User: The target is a DUF4936 domain-containing protein from Aquaspirillaceae, and the binder is an antibody Fv.

Target sequence: MLSLYVYYRVSPEQHAQRLAQWQALNRALAGRGAPTGQRQQRRDDASTWMEVYPDVPAGFEAAYRQALAAVDGDGQWQACRHEEWFVAGKEGD

Starting design: VH: QVQLVQSGAEVKKPGASVKVSCKAFGYTETVGQMHWVRQAPGQGLEWVGWIYLDDGLTNYAQKFQGRVTMTRDTSISTAYMELSRLRSDDTAVYYCARGVYGEGFKFIWGQGTMVTVSS VL: DIQMTQSPSSVSASVGDRVTIACRASESISKNLNWYQQRPGKAPQLLIYAASKLQSGVPSRFSGSGSGTDFTLTINSLQPEDFATYYCQQSYGNYRTFGGGTKLEIK

Predicted starting complex, target first:
């Protein structure tokens, strides 16, 4: 069971554009039957955004890549995104 | 294969308007960002703006603000760029372009539409 | 607006040569820099985004580097199909700005 965490910095002048892009990404994910994300900000630095996609189904990564490419267009947003994929921790390996 | 197919060449007089279309084929993504870029004969590339196809949100280069309007019709997978109050220095090839993901990320382009403004 | 300055405006080179093209931004754009190739009579094509990441299908002889204000495109063994015009483009913020282009010609 995978979860995706994405963080990146957003300057004040980019805030409106990045919010519009994030909303468009969620619409593109929903249109593909994929789960939408939650947007958070770092407690100590509001210029750092976090997107959270907990416990995503099989096929999510493909839908996410396609949605992101369509929304970003020319690679600007993809370039600044730090993506971290997590699995559930196991006890007693 | 995803293709962007643009409307045919246009000849216009100064003061007129032109509306160029860009239709997507072979891919079902009807949301996301579409860019418009122009190139005058023998000159470099110039960014005109972009539109988000799903909600119509736009962003235009400052030199075109007030003269350009970008729209879309998602039911036919088509984006439009309209430029008004044409003058001779608007003579250019106008391209649409967008991101897609297949075997990896690609930024794909239409074939271009020549717009000639002459008296 | 962020202005982009490319140099040189043209360069002559032979097949097999190594060519470097420079691009400078009027203010810091971090790594938000794209490179495009345009062959005569064709639409442009993205080569590199995020200063150094190759678009899918771009040969590894192309590389990009830089951050902040100074960027380079390097072609490491010119092939006949590489004779074209190259444009940098900043993608920082709400607008996009192309450089003036660098025409790469056969010597």
């Amino acid at each position: 069971m995978l979860s995706l965490y994405v963080y990146y910095r957003v300057s004040p002048e980019q805030h409106a554009q990045r919010l519009a892009q994030w909303q468009a990404l969620n619409r593109a994910l929903a249109g593909r039957g994929a789960p939408t994300g939650q947007r958070q900000q770092r407690r100590d630095d509001a210029s750092t955004w976090m997107e959270v996609y907990p416990d995503v189904p099989a096929g999510f990564e493909a839908a996410y890549r396609q949605a992101l490419a369509a929304v970003d267009g020319d690679g600007q947003w993809q370039a600044c995104r730090h993506e971290e994929w997590f699995v559930a921790g196991k006890e007693g390996d | 294969q995803v293709q962007l197919v643009q409307s045919g060449a246009e000849v216009k007089k100064p003061g007129a308007s032109v509306k160029v279309s860009c239709k997507a084929f072979g891919y079902t993504e009807t949301v996301g960002q579409m860019h418009w870029v122009r190139q005058a004969p023998g000159q470099g590339l110039e960014w005109v703006g972009w539109i988000y196809l799903d909600d119509g949100l736009t962003n235009y280069a400052q030199k075109f603000q007030g003269r350009v309007t970008m729209t879309r019709d998602t039911s036919i997978s088509t984006a439009y760029m309209e430029l008004s109050r044409l003058r001779s220095d608007d003579t250019a090839v106008y391209y649409c372009a967008r991101g897609v993901y297949g075997e990896g990320f690609k930024f794909i382009w239409g074939q271009g539409t020549m717009v000639t403004v002459s008296s | 607006d962020i202005q982009m300055t490319q140099s040189p405006s043209s360069v002559s080179a032979s097949v097999g040569d190594r060519v470097t093209i420079a691009c400078r931004a009027s203010e810091s754009i971090s790594k938000n820099l794209n490179w495009y190739q345009q062959r005569p009579g064709k639409a442009p094509q993205l080569l590199i985004y995020a200063a150094s990441k190759l678009q899918s299908g771009v040969p590894s002889r192309f590389s990009g580097s830089g951050s902040g204000t100074d960027f380079t495109l390097t072609i490491n063994s010119l092939q006949p199909e590489d004779f074209a015009t190259y444009y940098c483009q900043q993608s920082y913020g709400n607008y996009r700005t192309f450089g003036g282009g660098t025409k790469l010609e056969i010597k």

Where do they meet?

Advisor: The site is mostly helical, with a short loop at target Gly73, Asp74 and Gly75. All structures and outcomes here are computed predictions, not measurements. Binder residues carry HC or LC for heavy or light chain, and numbering is sequential along each chain. Each trial is made on, and compared with, the running best, initially the starting design.

User: Is binding enhanced by HC Y52S?

Advisor: No, it is predicted to be greatly diminished. HC Tyr52, in CDR-H2, rests against target Gln21 and Val71, hydrogen bonding to the former and to the latter's backbone. Serine probably lacks the reach for this, and no reliable pose emerges.

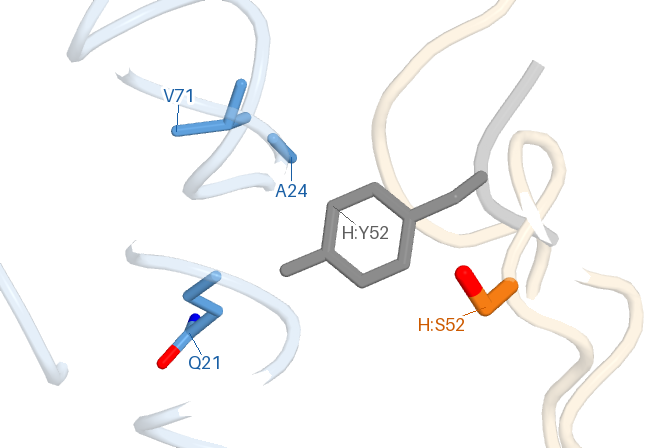
HC Y52S near target Gln21, Ala24 and Val71, with the old side chain gray, the new one orange and target residues blue. Only one of the repeated predictions is pictured each time, with dashes for its possible hydrogen bonds; the description keeps to bonds found in a majority of the models.

User: Characterise the effect of LC R96H.

Advisor: Unfavourable: predicted binding suffers badly. LC Arg96, in CDR-L3, forms a salt bridge with target Asp74. The variant's placement is uncertain, but histidine, shorter and mostly uncharged, is unlikely to sustain that pairing.

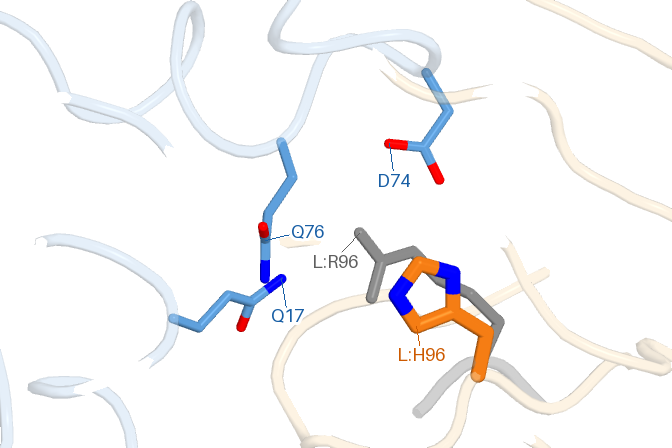
LC R96H overlaid on the earlier pose, with target Gln17, Asp74 and Gln76.

User: Is HC Q33P + HC D55K + HC F107L favourable or unfavourable?

Advisor: Strongly unfavourable in the prediction, with no dependable pose. HC Gln33 shares a backbone hydrogen bond with target Ala70, HC Asp55 grazes target Arg27, and HC Phe107 lies against target Gly73 and Asp74. Proline may disturb the backbone and lysine may repel the arginine, but this trial cannot separate the mutations.

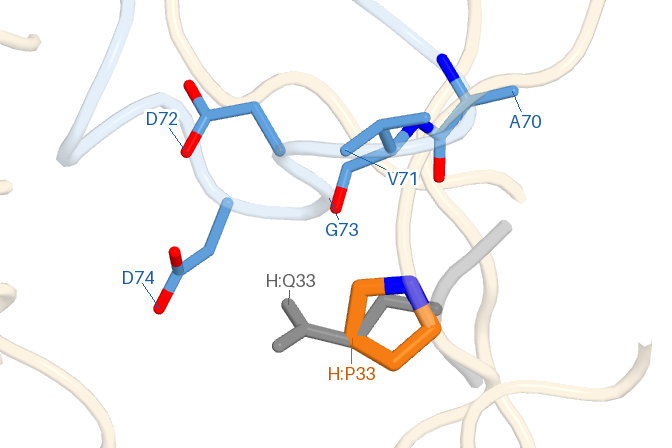
HC Q33P overlaid on the earlier pose, with target Ala70 through Asp74.

User: How would HC E29W change engagement with the target?

Advisor: It is expected to weaken engagement sharply. HC Glu29, in CDR-H1, makes a salt bridge with target Arg32 and touches target Ala70. Tryptophan removes the charge and adds bulk, either of which might explain why no clear pose remains.

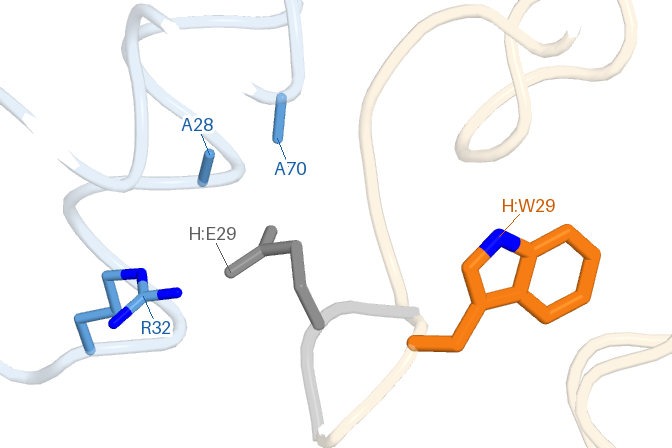
HC E29W overlaid on the earlier pose, with target Ala28, Arg32 and Ala70.

User: Would HC Y52L make a stronger or weaker binder?

Advisor: Weaker, as modelled, though the drop is smaller than with serine. Leucine cannot make tyrosine's hydrogen bonds to target Gln21 and Val71. Its bulk may preserve some packing, but the pose is too uncertain to tell.

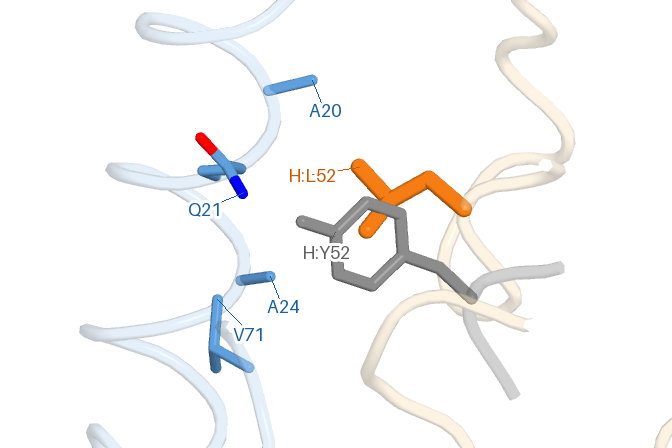
HC Y52L with target Ala20, Gln21, Ala24 and Val71.

User: Quick check on HC E29Y: gain, loss, or wash?

Advisor: A large predicted loss. Like tryptophan, tyrosine offers target Arg32 no negative charge and leaves the complex poorly defined. Both results suggest that this position suits an acid better than an aromatic ring.

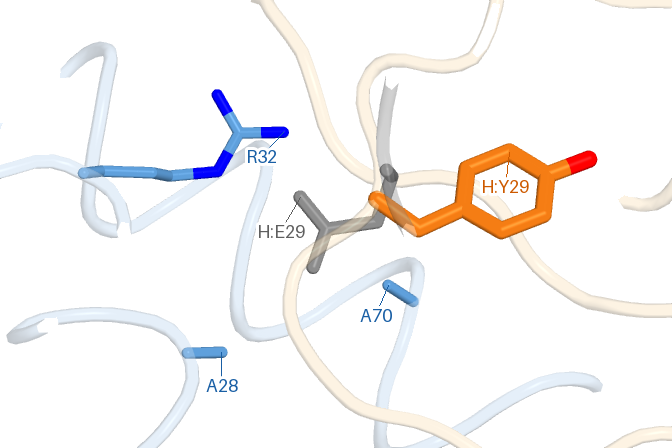
HC E29Y overlaid on the earlier pose, with target Ala28, Arg32 and Ala70.

User: Does LC Y92N enhance binding?

Advisor: No, predicted binding is essentially unaltered, so the mutation is not kept. LC Tyr92, in CDR-L3, only brushes target Glu13 and Gln76, and asparagine makes no lasting contact. Elsewhere, LC Asn34 gains a hydrogen bond to target Asp74, while those from HC Tyr52 to target Val71 and LC Gly93 to target Gln76 disappear. The ring seems to contribute little.

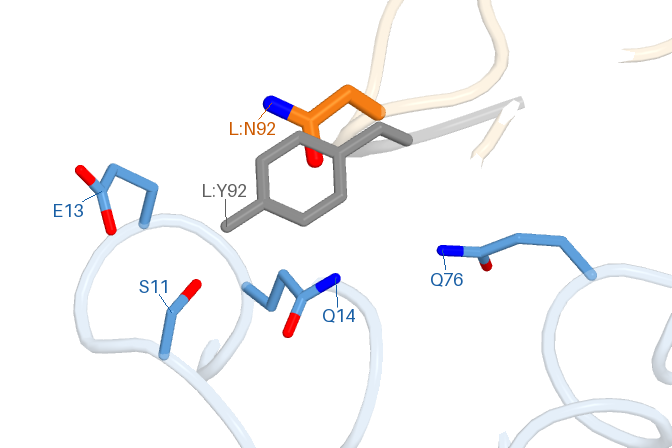
LC Y92N with target Ser11, Glu13, Gln14 and Gln76.

User: Characterise the effect of HC Q33F.

Advisor: Unfavourable: computed binding falls steeply. HC Gln33, in CDR-H1, bonds to target Ala70 backbone to backbone, which phenylalanine could in principle still do. The ring may crowd this close approach, although there is no trustworthy pose to confirm it.

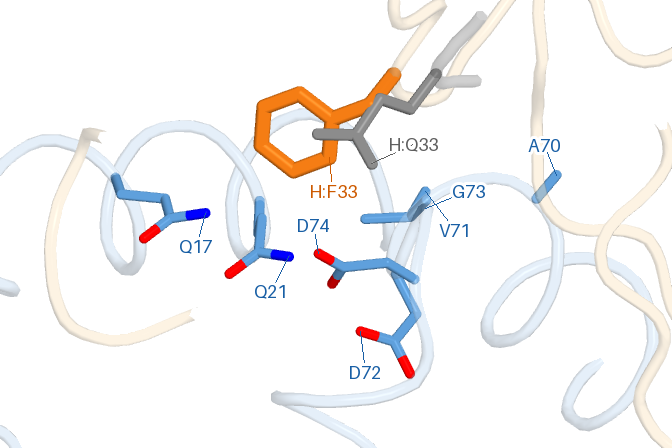
HC Q33F with target Gln17, Gln21 and Ala70 through Asp74.

User: State whether LC Y49L is favourable or unfavourable.

Advisor: Very unfavourable, by prediction. LC Tyr49 is a framework residue lying against target Gly75. A flat ring probably covers glycine's exposed backbone better than branched leucine, and the variant cannot be placed with confidence.

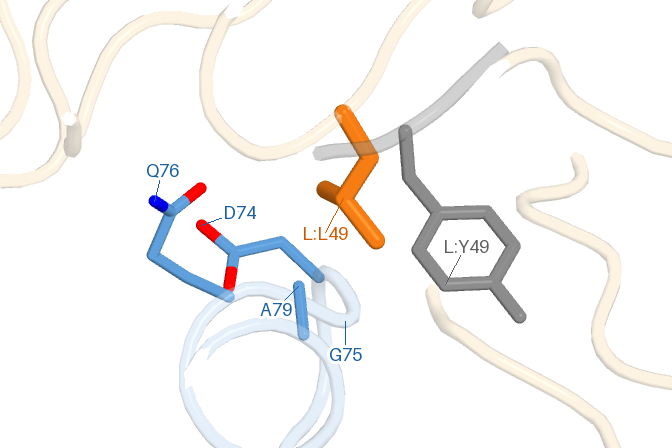
LC Y49L with target Asp74, Gly75, Gln76 and Ala79.

User: How would HC L57V + LC A50K + LC N94V change engagement?

Advisor: It greatly weakens modelled engagement, leaving no settled pose. HC Leu57 skims target Ala20, LC Ala50 sits against target Ala79, and LC Asn94 lightly touches target Glu13 and Gln17. A long, charged lysine may fit poorly where two alanines meet, but none of these mutations is tested alone.

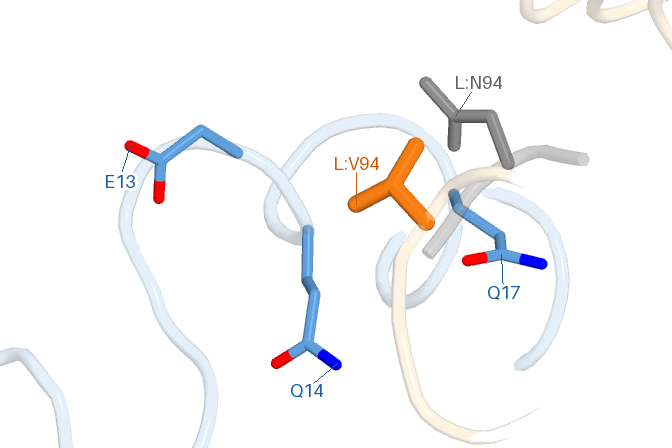
LC N94V with target Glu13, Gln14 and Gln17.

User: With LC S91G, would you call the binder stronger or weaker?

Advisor: Stronger in the prediction, and it becomes the running best. LC Ser91, in CDR-L3, presses against target Gln76 and bonds to it through the backbone, whereas glycine hardly touches it. LC Gly93 also loses its bond to that glutamine, but LC Asn32 and LC Asn34 both gain one. Removing the side chain may let the glutamine settle between these asparagines.

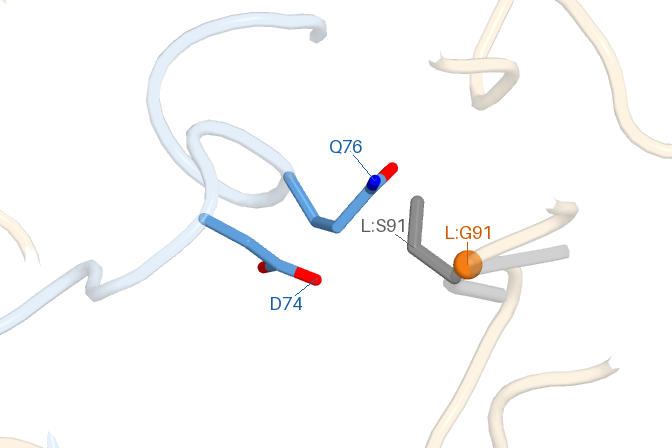
LC S91G with target Asp74 and Gln76.

User: HC G99L: gain, loss, or wash?

Advisor: A heavy loss is predicted. HC Gly99, in CDR-H3, shares a backbone hydrogen bond with target Gly73. The variant has no convincing pose, perhaps because backbones this close leave little room for leucine.

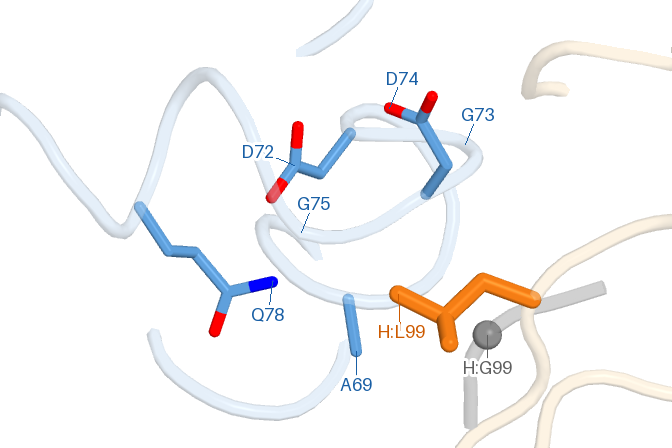
HC G99L with target Ala69, Asp72 through Gly75, and Gln78.

User: Is binding enhanced by HC F107L alone?

Advisor: Yes, predicted binding is enhanced, and the mutation joins LC S91G in the running best. HC Phe107, in CDR-H3, contacts target Gly73 and Asp74, while leucine touches only the aspartate. The contacts do not explain the gain, though a smaller side chain may fit the loop more easily. The earlier loss with this mutation therefore probably comes from HC Q33P, HC D55K or both.

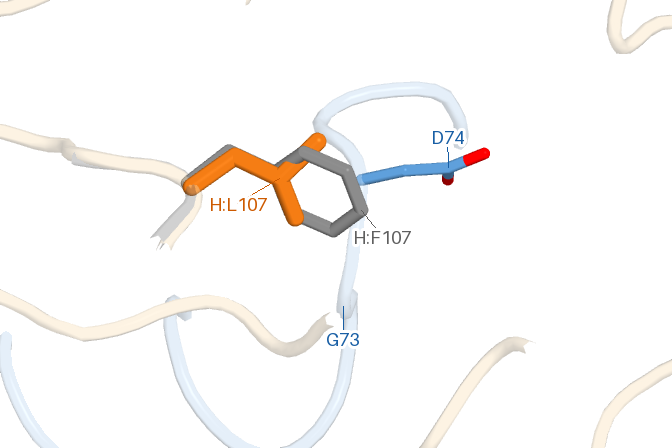
HC F107L with target Gly73 and Asp74.

User: Characterise the effect of HC G99L on this new background.

Advisor: Unfavourable again: modelled binding suffers severely. Leucine keeps the backbone bond and packs against target Ala69 and Gly73. Neighbours gain contacts too, but HC Phe105 leaves target Asp74 and Gly75, and HC Leu107 leaves target Asp74. The added bulk appears to push CDR-H3 off that part of the loop.

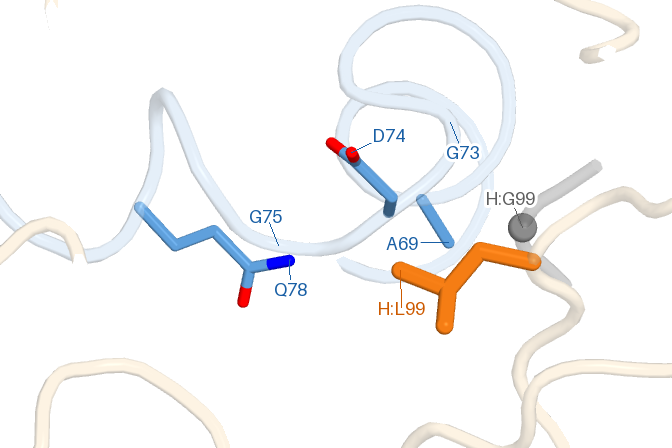
HC G99L with target Ala69, Gly73 through Gly75, and Gln78.

User: Is HC W50M favourable or unfavourable?

Advisor: Unfavourable for predicted binding. HC Trp50, in CDR-H2, leans on target Gln17, while methionine finds no stable partner. HC Val31 and HC Gln33 switch target partners, and HC Tyr52 loses its bond to target Val71. The broad ring may help hold the heavy chain in position.

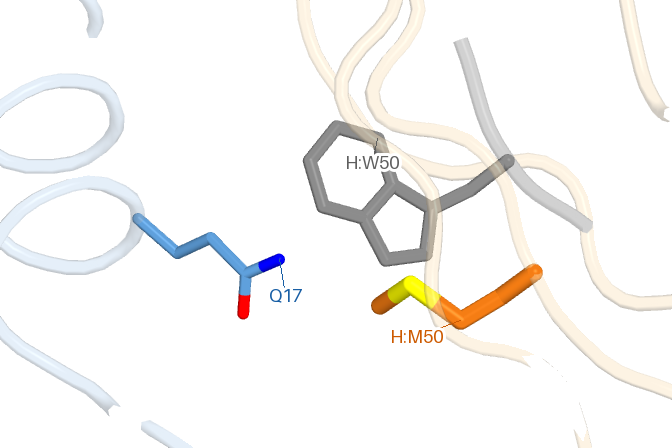
HC W50M with target Gln17.

User: How would HC Y27F + LC G91V + LC N94D change engagement?

Advisor: It is predicted to weaken engagement considerably. HC Phe27 loses tyrosine's faint contacts with target Arg32 and Gln66. LC Val91 gains packing and a backbone bond with target Gln76, and LC Asp94 still grazes target Glu13 and Gln17, now placing like charges near each other. Despite some new contacts, HC Gly99 loses its bond to target Gly73, and HC Trp50 and HC Leu107 lose their packing. No single mutation can be blamed.

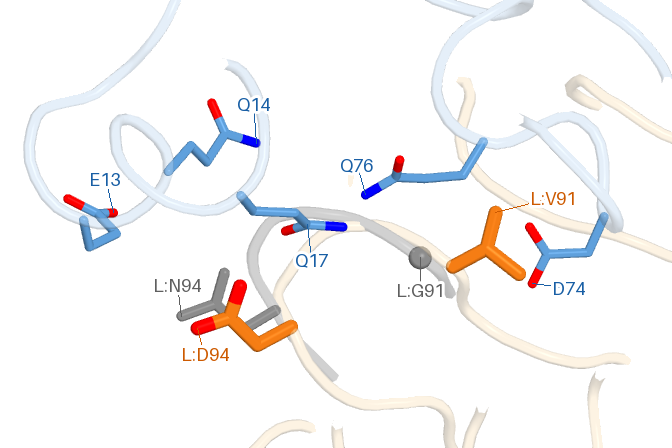
LC N94D + LC G91V with target Glu13, Gln14, Gln17, Asp74 and Gln76.

User: Would HC V31Y + HC F105Y + LC G91S give a stronger or weaker binder?

Advisor: Much weaker, as computed, with the pose unresolved. HC Val31 meets target Ala28, and HC Phe105 covers target Ala69, Asp74 and Gly75, so tyrosine may be too large or polar at either spot. Restoring LC Ser91 beside target Gln76 undoes an earlier gain, but each mutation's share is unknown.

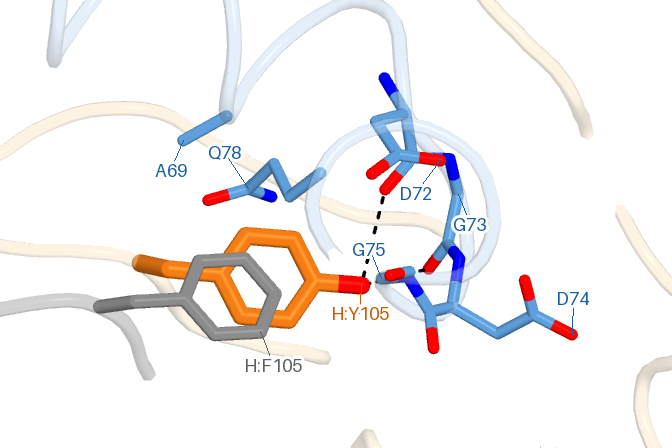
HC F105Y with target Ala69, Asp72 through Gly75, and Gln78.

User: Quick check on HC Y52M + HC D55A + HC G102D: gain, loss, or wash?

Advisor: A predicted gain, making this the running best. HC Met52 gives up tyrosine's hydrogen bonds and nestles against target Ala20 and Gln21. HC Ala55 loses the salt bridge that aspartate makes with target Arg27 in the preceding design, and neither HC Gly102 nor HC Asp102 steadily touches the target.

Elsewhere, HC Val31 moves from target Ala28 to Val71, HC Leu57 reaches target Gln17, and HC Arg98 replaces HC Gln33 in bonding to the backbone of target Ala70. Long, flexible methionine may fit where serine and leucine do not, but the credit belongs to the combination.

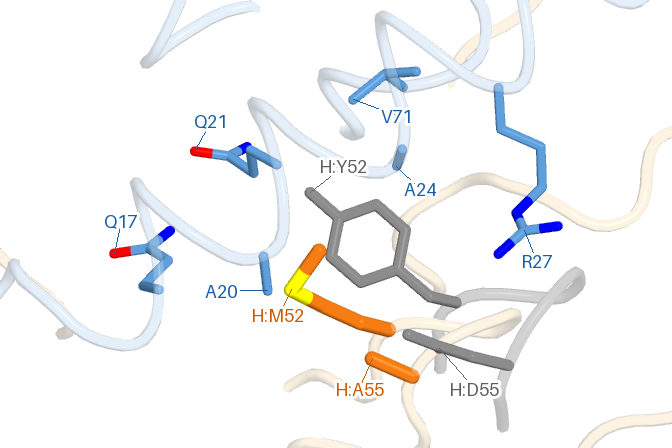
HC Y52M + HC D55A with target Gln17, Ala20, Gln21, Ala24, Arg27 and Val71.

User: Which design ranks best overall?

Advisor: The one carrying HC Y52M + HC D55A + HC G102D + HC F107L + LC S91G. Its predicted binding is far better than the start's, and its interface is modelled with confidence.

Final design: VH: QVQLVQSGAEVKKPGASVKVSCKAFGYTETVGQMHWVRQAPGQGLEWVGWIMLDAGLTNYAQKFQGRVTMTRDTSISTAYMELSRLRSDDTAVYYCARGVYDEGFKLIWGQGTMVTVSS VL: DIQMTQSPSSVSASVGDRVTIACRASESISKNLNWYQQRPGKAPQLLIYAASKLQSGVPSRFSGSGSGTDFTLTINSLQPEDFATYYCQQGYGNYRTFGGGTKLEIK

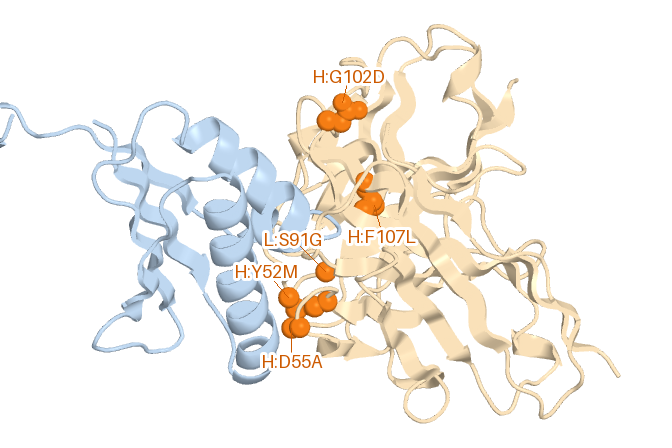
The whole final complex, with the target pale blue, the binder pale orange and side chains that differ from the start as orange spheres.

User: What does this target want from a binder?

Advisor: The predictions favour a close, uncrowded fit around target Gly73 through Gln76. That means a positive LC Arg96 for target Asp74, aromatic rings at LC Tyr49 and HC Phe105 over target Gly75, and hydrogen-bonding amides at LC Asn32 and LC Asn34 for target Gln76. Smaller residues do better nearby, namely HC Gly99, LC Gly91 and HC Leu107.

Along the helices, they favour an acidic HC Glu29 opposite target Arg32 and a broad HC Trp50 against target Gln17. Target Gln21 appears to suit a long side chain, either HC Tyr52 or, with its accompanying mutations, HC Met52.

They argue against removing the charges that face target Arg32 and Asp74, shortening HC Tyr52 to serine or leucine, giving up the rings of LC Tyr49 and HC Trp50, and adding bulk at HC Gln33 or HC Gly99, where the backbones meet.